Editing a minibinder against peptidyl-tRNA hydrolase

The binder covered the target's N-terminal helix and a second helical stretch, together with adjoining loops. This surface offered exposed phenylalanine, leucine and isoleucine side chains, flanked by lysines. The target was peptidyl-tRNA hydrolase, or possibly one domain of it, from the beetle group Cucujiformia, and the 70-residue binder met it with three strands and a helix. All structures and outcomes here were computed, not measured.

Target sequence: MFKSLISSLQPSKMVIILRTDINMGRGKLASQAAHAAVLLYQSSIESNNLHLKSWLATGQPKIVLKVETNCEEVLKDTYNKAKNLNLNTCLVRDAGRTQVDVACLTAVGIGPNKKSDIDEITSSFKLL

Starting binder: DDDDDDYAILFLFRRKDGDGNYYIIVIIVYDDGEIDKLVQRFKSKRYADNFYNVVIDLAKTFKVPVIEVN

Predicted complex (target, then binder):
Amino acid sequence: MFKSLISSLQPSKMVIILRTDINMGRGKLASQAAHAAVLLYQSSIESNNLHLKSWLATGQPKIVLKVETNCEEVLKDTYNKAKNLNLNTCLVRDAGRTQVDVACLTAVGIGPNKKSDIDEITSSFKLL
Amino acid sequence: DDDDDDYAILFLFRRKDGDGNYYIIVIIVYDDGEIDKLVQRFKSKRYADNFYNVVIDLAKTFKVPVIEVN
Repeated sequence: MFKSLISSLQPSKMVIILRTDINMGRGKLASQAAHAAVLLYQSSIESNNLHLKSWLATGQPKIVLKVETNCEEVLKDTYNKAKNLNLNTCLVRDAGRTQVDVACLTAVGIGPNKKSDIDEITSSFKLL
Repeated sequence: DDDDDDYAILFLFRRKDGDGNYYIIVIIVYDDGEIDKLVQRFKSKRYADNFYNVVIDLAKTFKVPVIEVN
């Protein structure tokens, strides 16, 4: 219990990974990142994420990364890795992108959580 | 004494250096003598003060007494 206290005070961040292999305009990319941030905030409240308070207090650092190939598989794999490490995470879909019935994954979000824990999953991705 | 009554005390420091850095220092002393130390550096007094208050708030949630060191 007390080790959770010291852990929750470590430097934290939020990371959002956007797919760039489909031709989304700049406004849509921005809105997908915003959507991820809102979902992560909501799930942090619902799960009583201990990192939320310190993250809010320290400037809400957010890093936006990209994936350019094999994007749907990479986004799903990243989400599953975050879940397996008990990190706060979300998937973002844009159901209005296509005339096909399948909702299109556009992003995965992680955090706010301890920077070192997020880095284990996200260190290979490039900045948007 | 009693294993069910494990407890800790948190010592909380706020310091500024000559280069405009603000430090929040957290030292947790456990009843078995173990010590954890955290140091966070901020360029913003506002963020440092916000974090200082978060430490107090989270320590209260964990029922860990806080001693503020001047």

Each trial edited the best binder so far, the incumbent, and was judged against it. Edits were carried forward only where a new incumbent is named.

Trial 1 put glutamate in place of Asp2, a binder loop residue with no steady target contact. Predicted binding was essentially unchanged. The longer acid found no lasting partner either.

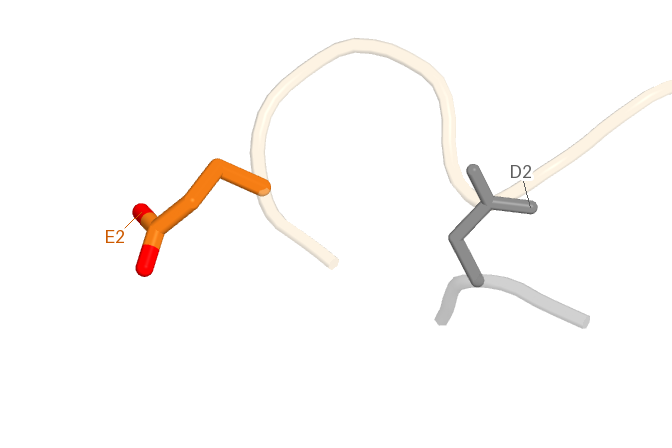
Glutamate in place of Asp2, with the old side chain gray and the new one orange; target residues, blue in close-ups, are too distant to appear. In every panel, a dashed line is a polar contact in that particular model; only those that persist from model to model count as bonds in the text.

Trial 2 put tyrosine in place of Val54, which lay in the binder helix against target Lys53 and Ser54. This was predicted to diminish binding sharply. Tyrosine kept those neighbors, reached target Leu9 and hydrogen-bonded to the backbone of Ser8, while binder Leu58 gained contacts too. However, both salt bridges to target Lys3 disappeared, suggesting that the large ring had shifted the binder.

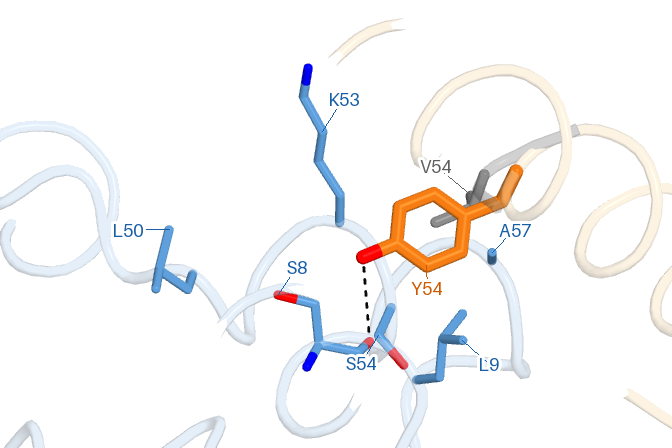
Tyrosine in place of Val54, with target Ser8, Leu9, Lys53 and Ser54.

Trial 3 combined alanine in place of Asp6, a loop residue grazing target Phe2, with aspartate in place of Glu34, which paired with target Lys3 from the third strand. Predicted binding hardly moved. Alanine rested on Phe2, and the shorter acid still formed the salt bridge.

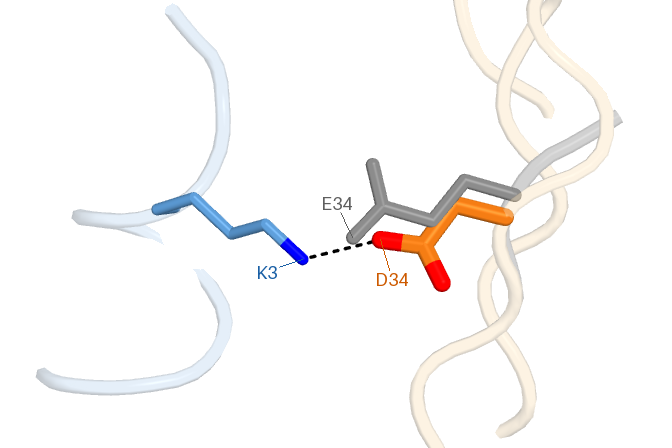
Aspartate in place of Glu34, with target Lys3.

Trial 4 introduced tryptophan in place of Phe51 and isoleucine in place of Phe62, both in the binder helix. Phe51 had touched target Leu9, Ser54 and Thr58, and Phe62 had covered target Met1, Ser4, Leu5 and Leu50. The pair was predicted to diminish binding greatly. The binder could not be placed reliably, so the new contacts and each edit's share of the loss remained unknown.

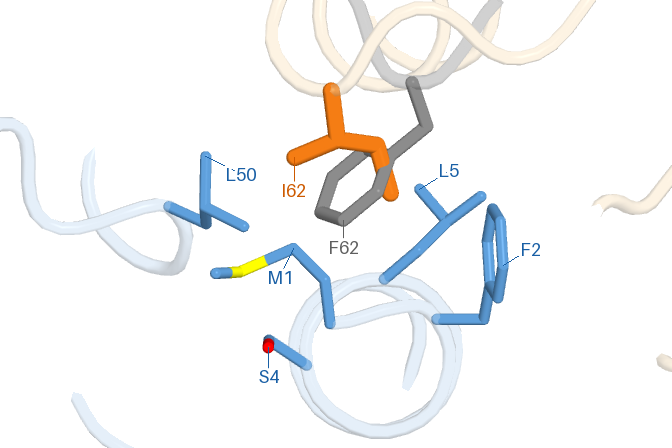
Isoleucine in place of Phe62, with target Met1, Ser4, Leu5 and Leu50.

Trial 5 placed glutamine in place of Leu38, which met target Ile6, Leu9 and Gln10 from the third strand, and methionine in place of Phe62, with its four target neighbors. A steep fall in binding was predicted. Glutamine hydrogen-bonded to Gln10 and the Leu9 backbone but left Ile6, and methionine retained only Leu5. The polar bonds probably could not repay the lost hydrophobic packing.

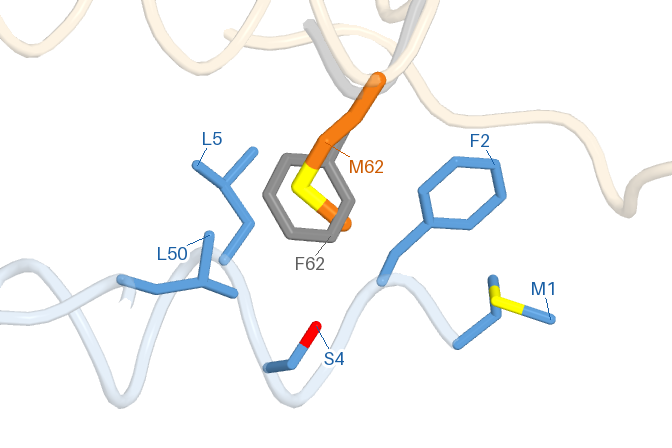
Methionine in place of Phe62, with target Met1, Ser4, Leu5 and Leu50.

Trial 6 used arginine in place of Gln40 and alanine in place of Val55. Gln40, on the third strand, had hydrogen-bonded to the target's Leu9 backbone and touched Pro11, while helical Val55 had rested on Leu9. Together they were predicted to boost binding greatly, and this design became the incumbent. Both new residues kept the old partners, so the contacts did not explain the gain. Alanine favors helices and arginine is a long-reaching hydrogen bond donor, but neither edit could be credited alone.

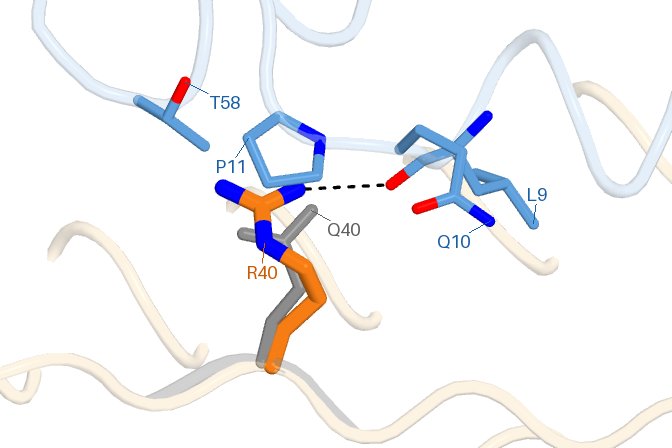
Arginine in place of Gln40, with target Leu9, Gln10, Pro11 and Thr58.

Trial 7 set isoleucine in place of Ala8, a first-strand contact for target Phe2, and isoleucine in place of Arg40, the partner of target Leu9 and Pro11. The edits were predicted to diminish binding severely. Ile8 still touched Phe2, but Ile40, whose side chain cannot hydrogen-bond, only brushed Leu9. Binder Ile28, Tyr30 and Glu34 also lost contacts with the target's first helix, perhaps through crowding at position 8.

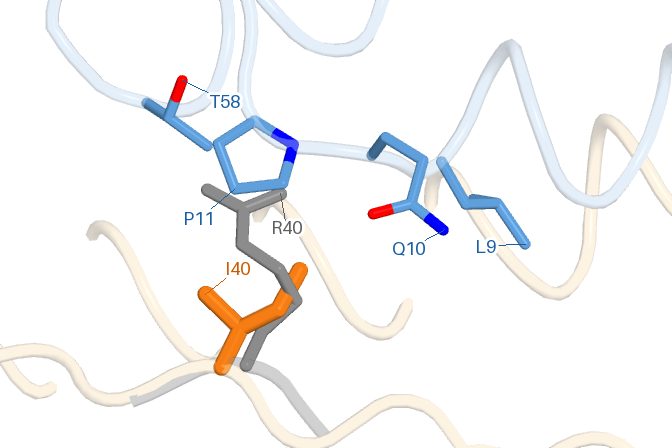
Isoleucine in place of Arg40, with target Leu9, Gln10, Pro11 and Thr58.

Trial 8 paired glutamate in place of Asp2 with alanine in place of Asp5, two loop residues without steady target contacts. The prediction for binding stayed level. Ala5 met target Phe2 while binder Asp6 left it, apparently an even exchange.

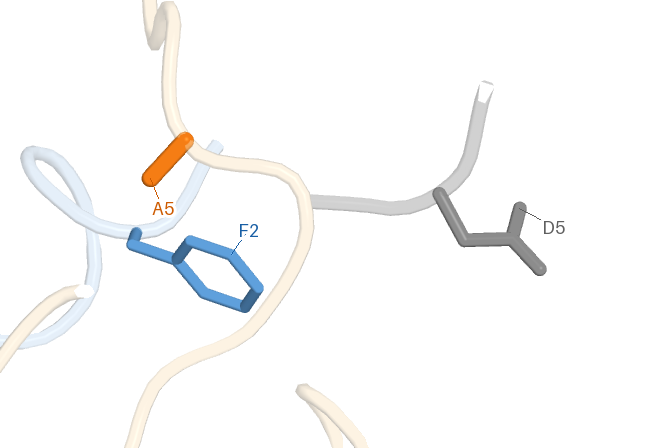
Alanine in place of Asp5, with target Phe2.

Trial 9 put histidine in place of Arg40, beside target Leu9 and Pro11, and arginine in place of Tyr47, which lay in the binder helix over target Thr58 and Gly59. Predicted binding dropped heavily. Histidine preserved both the backbone hydrogen bond and the Pro11 contact. Arg47 only skimmed the target, however, and binder Asn50 lost a hydrogen bond to target Ala57. Removing the flat ring may have loosened this edge, although histidine could also have contributed.

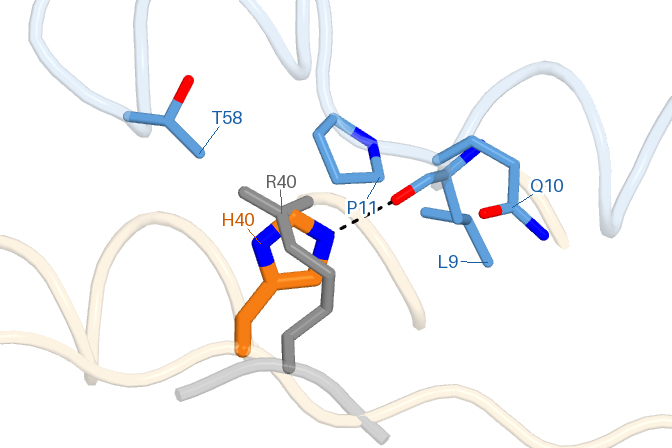
Histidine in place of Arg40, with target Leu9, Gln10, Pro11 and Thr58.

Trial 10 introduced phenylalanine in place of Asp36, a third-strand residue that bridged to target Lys3 and touched Ile6, and tryptophan in place of Leu58, a helical contact for target Leu9. This combination was predicted to diminish binding substantially. Phe36 kept Ile6 but forfeited the salt bridge, and Trp58 added target Leu5. Binder Ile28 and Leu38 lost their hold on Leu5 and Ile6, respectively, as though the added bulk had disturbed the fit.

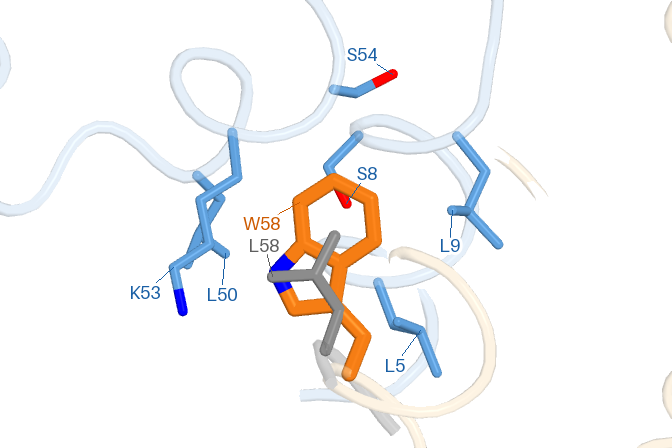
Tryptophan in place of Leu58, with target Leu5, Ser8, Leu9 and Leu50.

Trial 11 returned to glutamate in place of Asp2, which still lacked a steady partner. No appreciable change in binding was predicted. Glutamate stayed free, and binder Phe51 lost contact with target Ser54 at no evident cost.

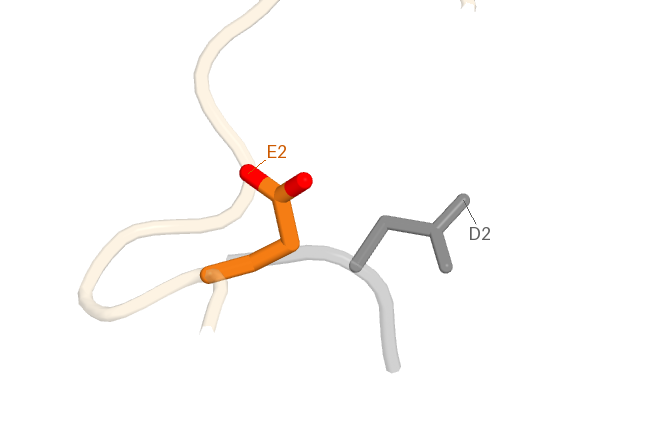
Glutamate in place of Asp2, with no target residue in range.

Trial 12 put methionine in place of Leu58, which rested on target Leu9. The edit was predicted to boost binding, making this the new incumbent. Methionine kept Leu9 and reached target Leu50, although binder Phe51 parted from target Ser54. Its slender, flexible chain probably linked the two leucines without the crowding a rigid ring could cause.

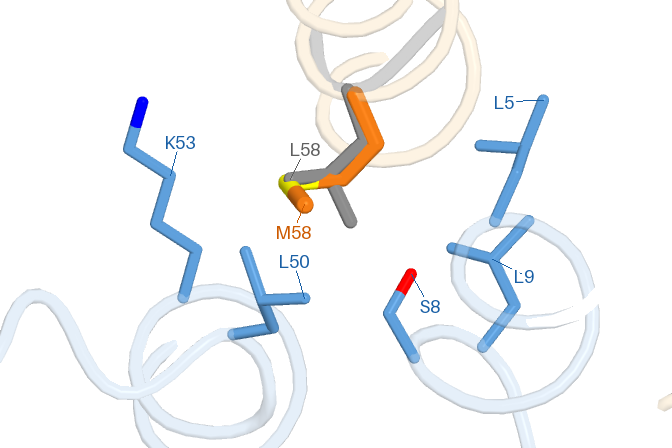
Methionine in place of Leu58, with target Leu5, Leu9 and Leu50.

Trial 13 tested glutamate in place of Arg40, which bonded to the target's Leu9 backbone and touched Pro11. This was predicted to diminish binding. Pro11 remained in contact, but the hydrogen bond vanished, presumably because a charged carboxylate cannot donate to a backbone carbonyl. Glutamine, arginine and histidine can all donate, and all had made that bond.

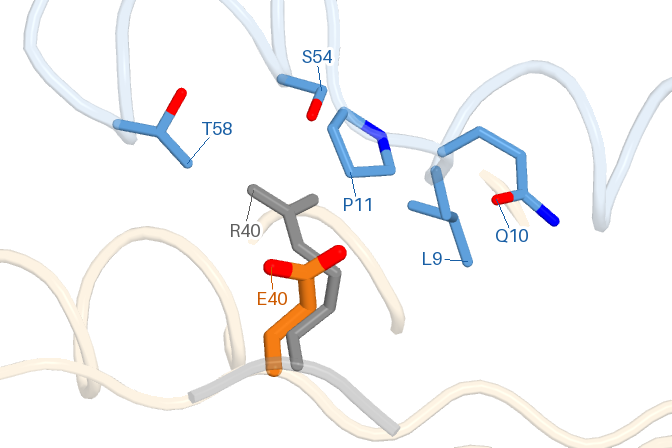
Glutamate in place of Arg40, with target Leu9, Gln10 and Pro11.

Trial 14 applied glutamate in place of Asp2, still without a steady contact, to the current incumbent. Binding was predicted to remain about the same, and glutamate again engaged nothing consistently.

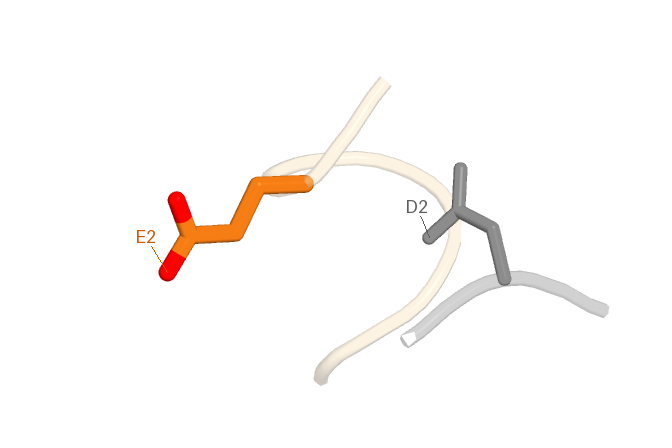
Glutamate in place of Asp2, with no target residue nearby.

Trial 15 combined glutamate in place of Ala8, against target Phe2, with proline in place of Ala55, against target Leu9. A large loss of binding was predicted. Pro55 kept Leu9, but Glu8 scarcely reached Phe2, and binder Val26 and Ile28 changed partners while Tyr30 left Phe2. Either a charge beside the aromatic ring or a proline distorting the binder helix could have been responsible.

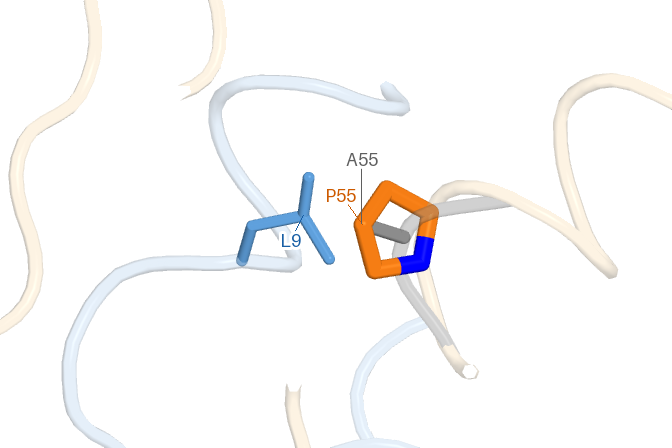
Proline in place of Ala55, with target Leu9.

Trial 16 put methionine in place of Leu10, a first-strand residue in faint contact with target Leu5. Predicted binding held steady. Methionine settled against Leu5, but the closer contact evidently added little.

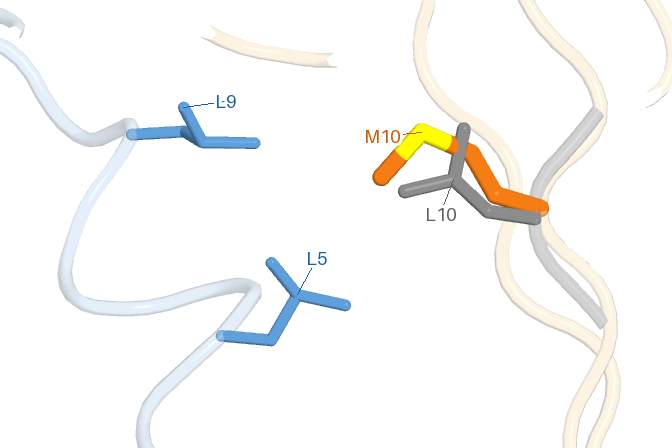
Methionine in place of Leu10, with target Leu5 and Leu9.

Trial 17 joined glutamate in place of Asp2, which had no steady partner, with arginine in place of Asn50, a helical residue that touched target Ala57 and hydrogen-bonded to its backbone. The pair left predicted binding much as it was. Glu2 remained free, while Arg50 kept the Ala57 contacts and added a bond to the target's Leu56 backbone.

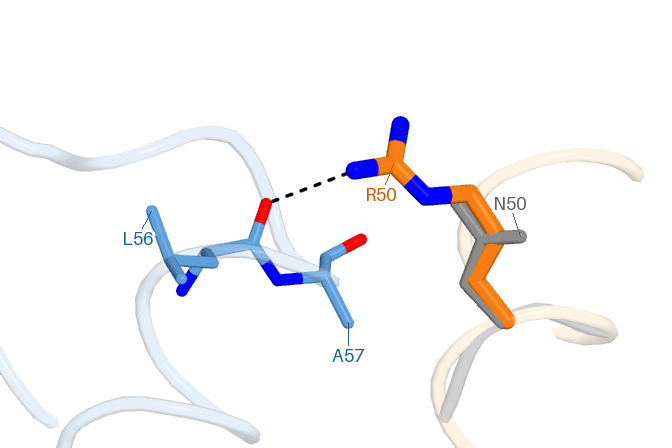
Arginine in place of Asn50, with target Leu56 and Ala57.

Trial 18 isolated arginine in place of Asn50, the partner of target Ala57. Predicted binding neither rose nor fell appreciably. Arginine still touched Ala57 but bonded only to the Leu56 backbone, suggesting that either donor served this edge equally well.

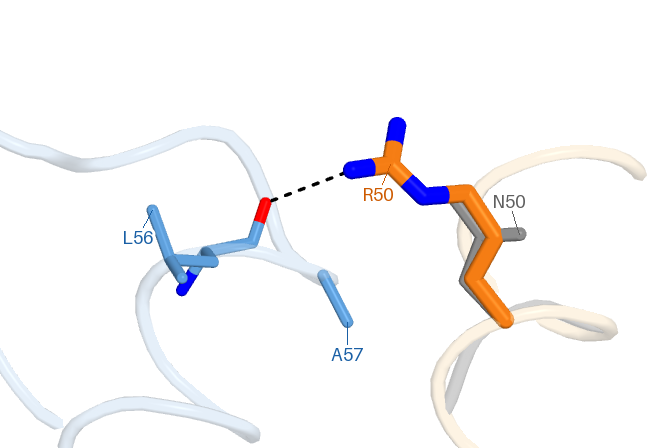
Arginine in place of Asn50, with target Leu56 and Ala57.

The best design was the incumbent from trial 12, carrying Arg40, Ala55 and Met58. Its interface was modelled with confidence, and it was predicted to bind far better than the starting binder.

Final binder: DDDDDDYAILFLFRRKDGDGNYYIIVIIVYDDGEIDKLVRRFKSKRYADNFYNVAIDMAKTFKVPVIEVN

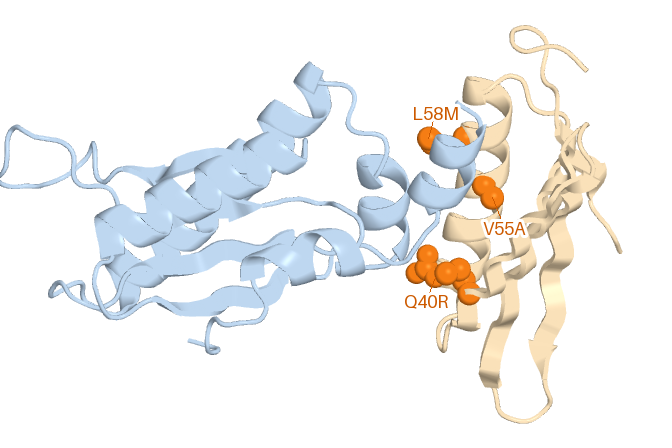
The final complex, with the target pale blue, the binder pale orange and side chains that differ from the start as orange spheres.

The predictions favored close hydrophobic cover of target Phe2, Leu5, Ile6 and Leu9, supplied by binder Ala8, Val26, Ile28, Tyr30, Leu38 and Val64. They favored compact side chains at binder positions 54 and 55 and a flexible methionine at 58, reaching target Leu50. Designs retaining the rings of binder Tyr47, Phe51 and Phe62 fared best, although these were only replaced alongside other edits.

Around this core, the predictions favored a hydrogen bond donor at binder position 40, with arginine in the best design, and acids at 34 and 36 facing target Lys3. Binder Asp57 paired with target Lys53 but was never varied, while the loop edits and those at positions 10 and 50 mattered little. The predictions argued against tyrosine at 54 and glutamate at 40 and, less certainly because the edits were paired, against larger residues at 8, glutamine at 38, proline at 55 and bulky rings at 36 and 58. New contacts were a poor bargain when established ones were lost around the target's first helix.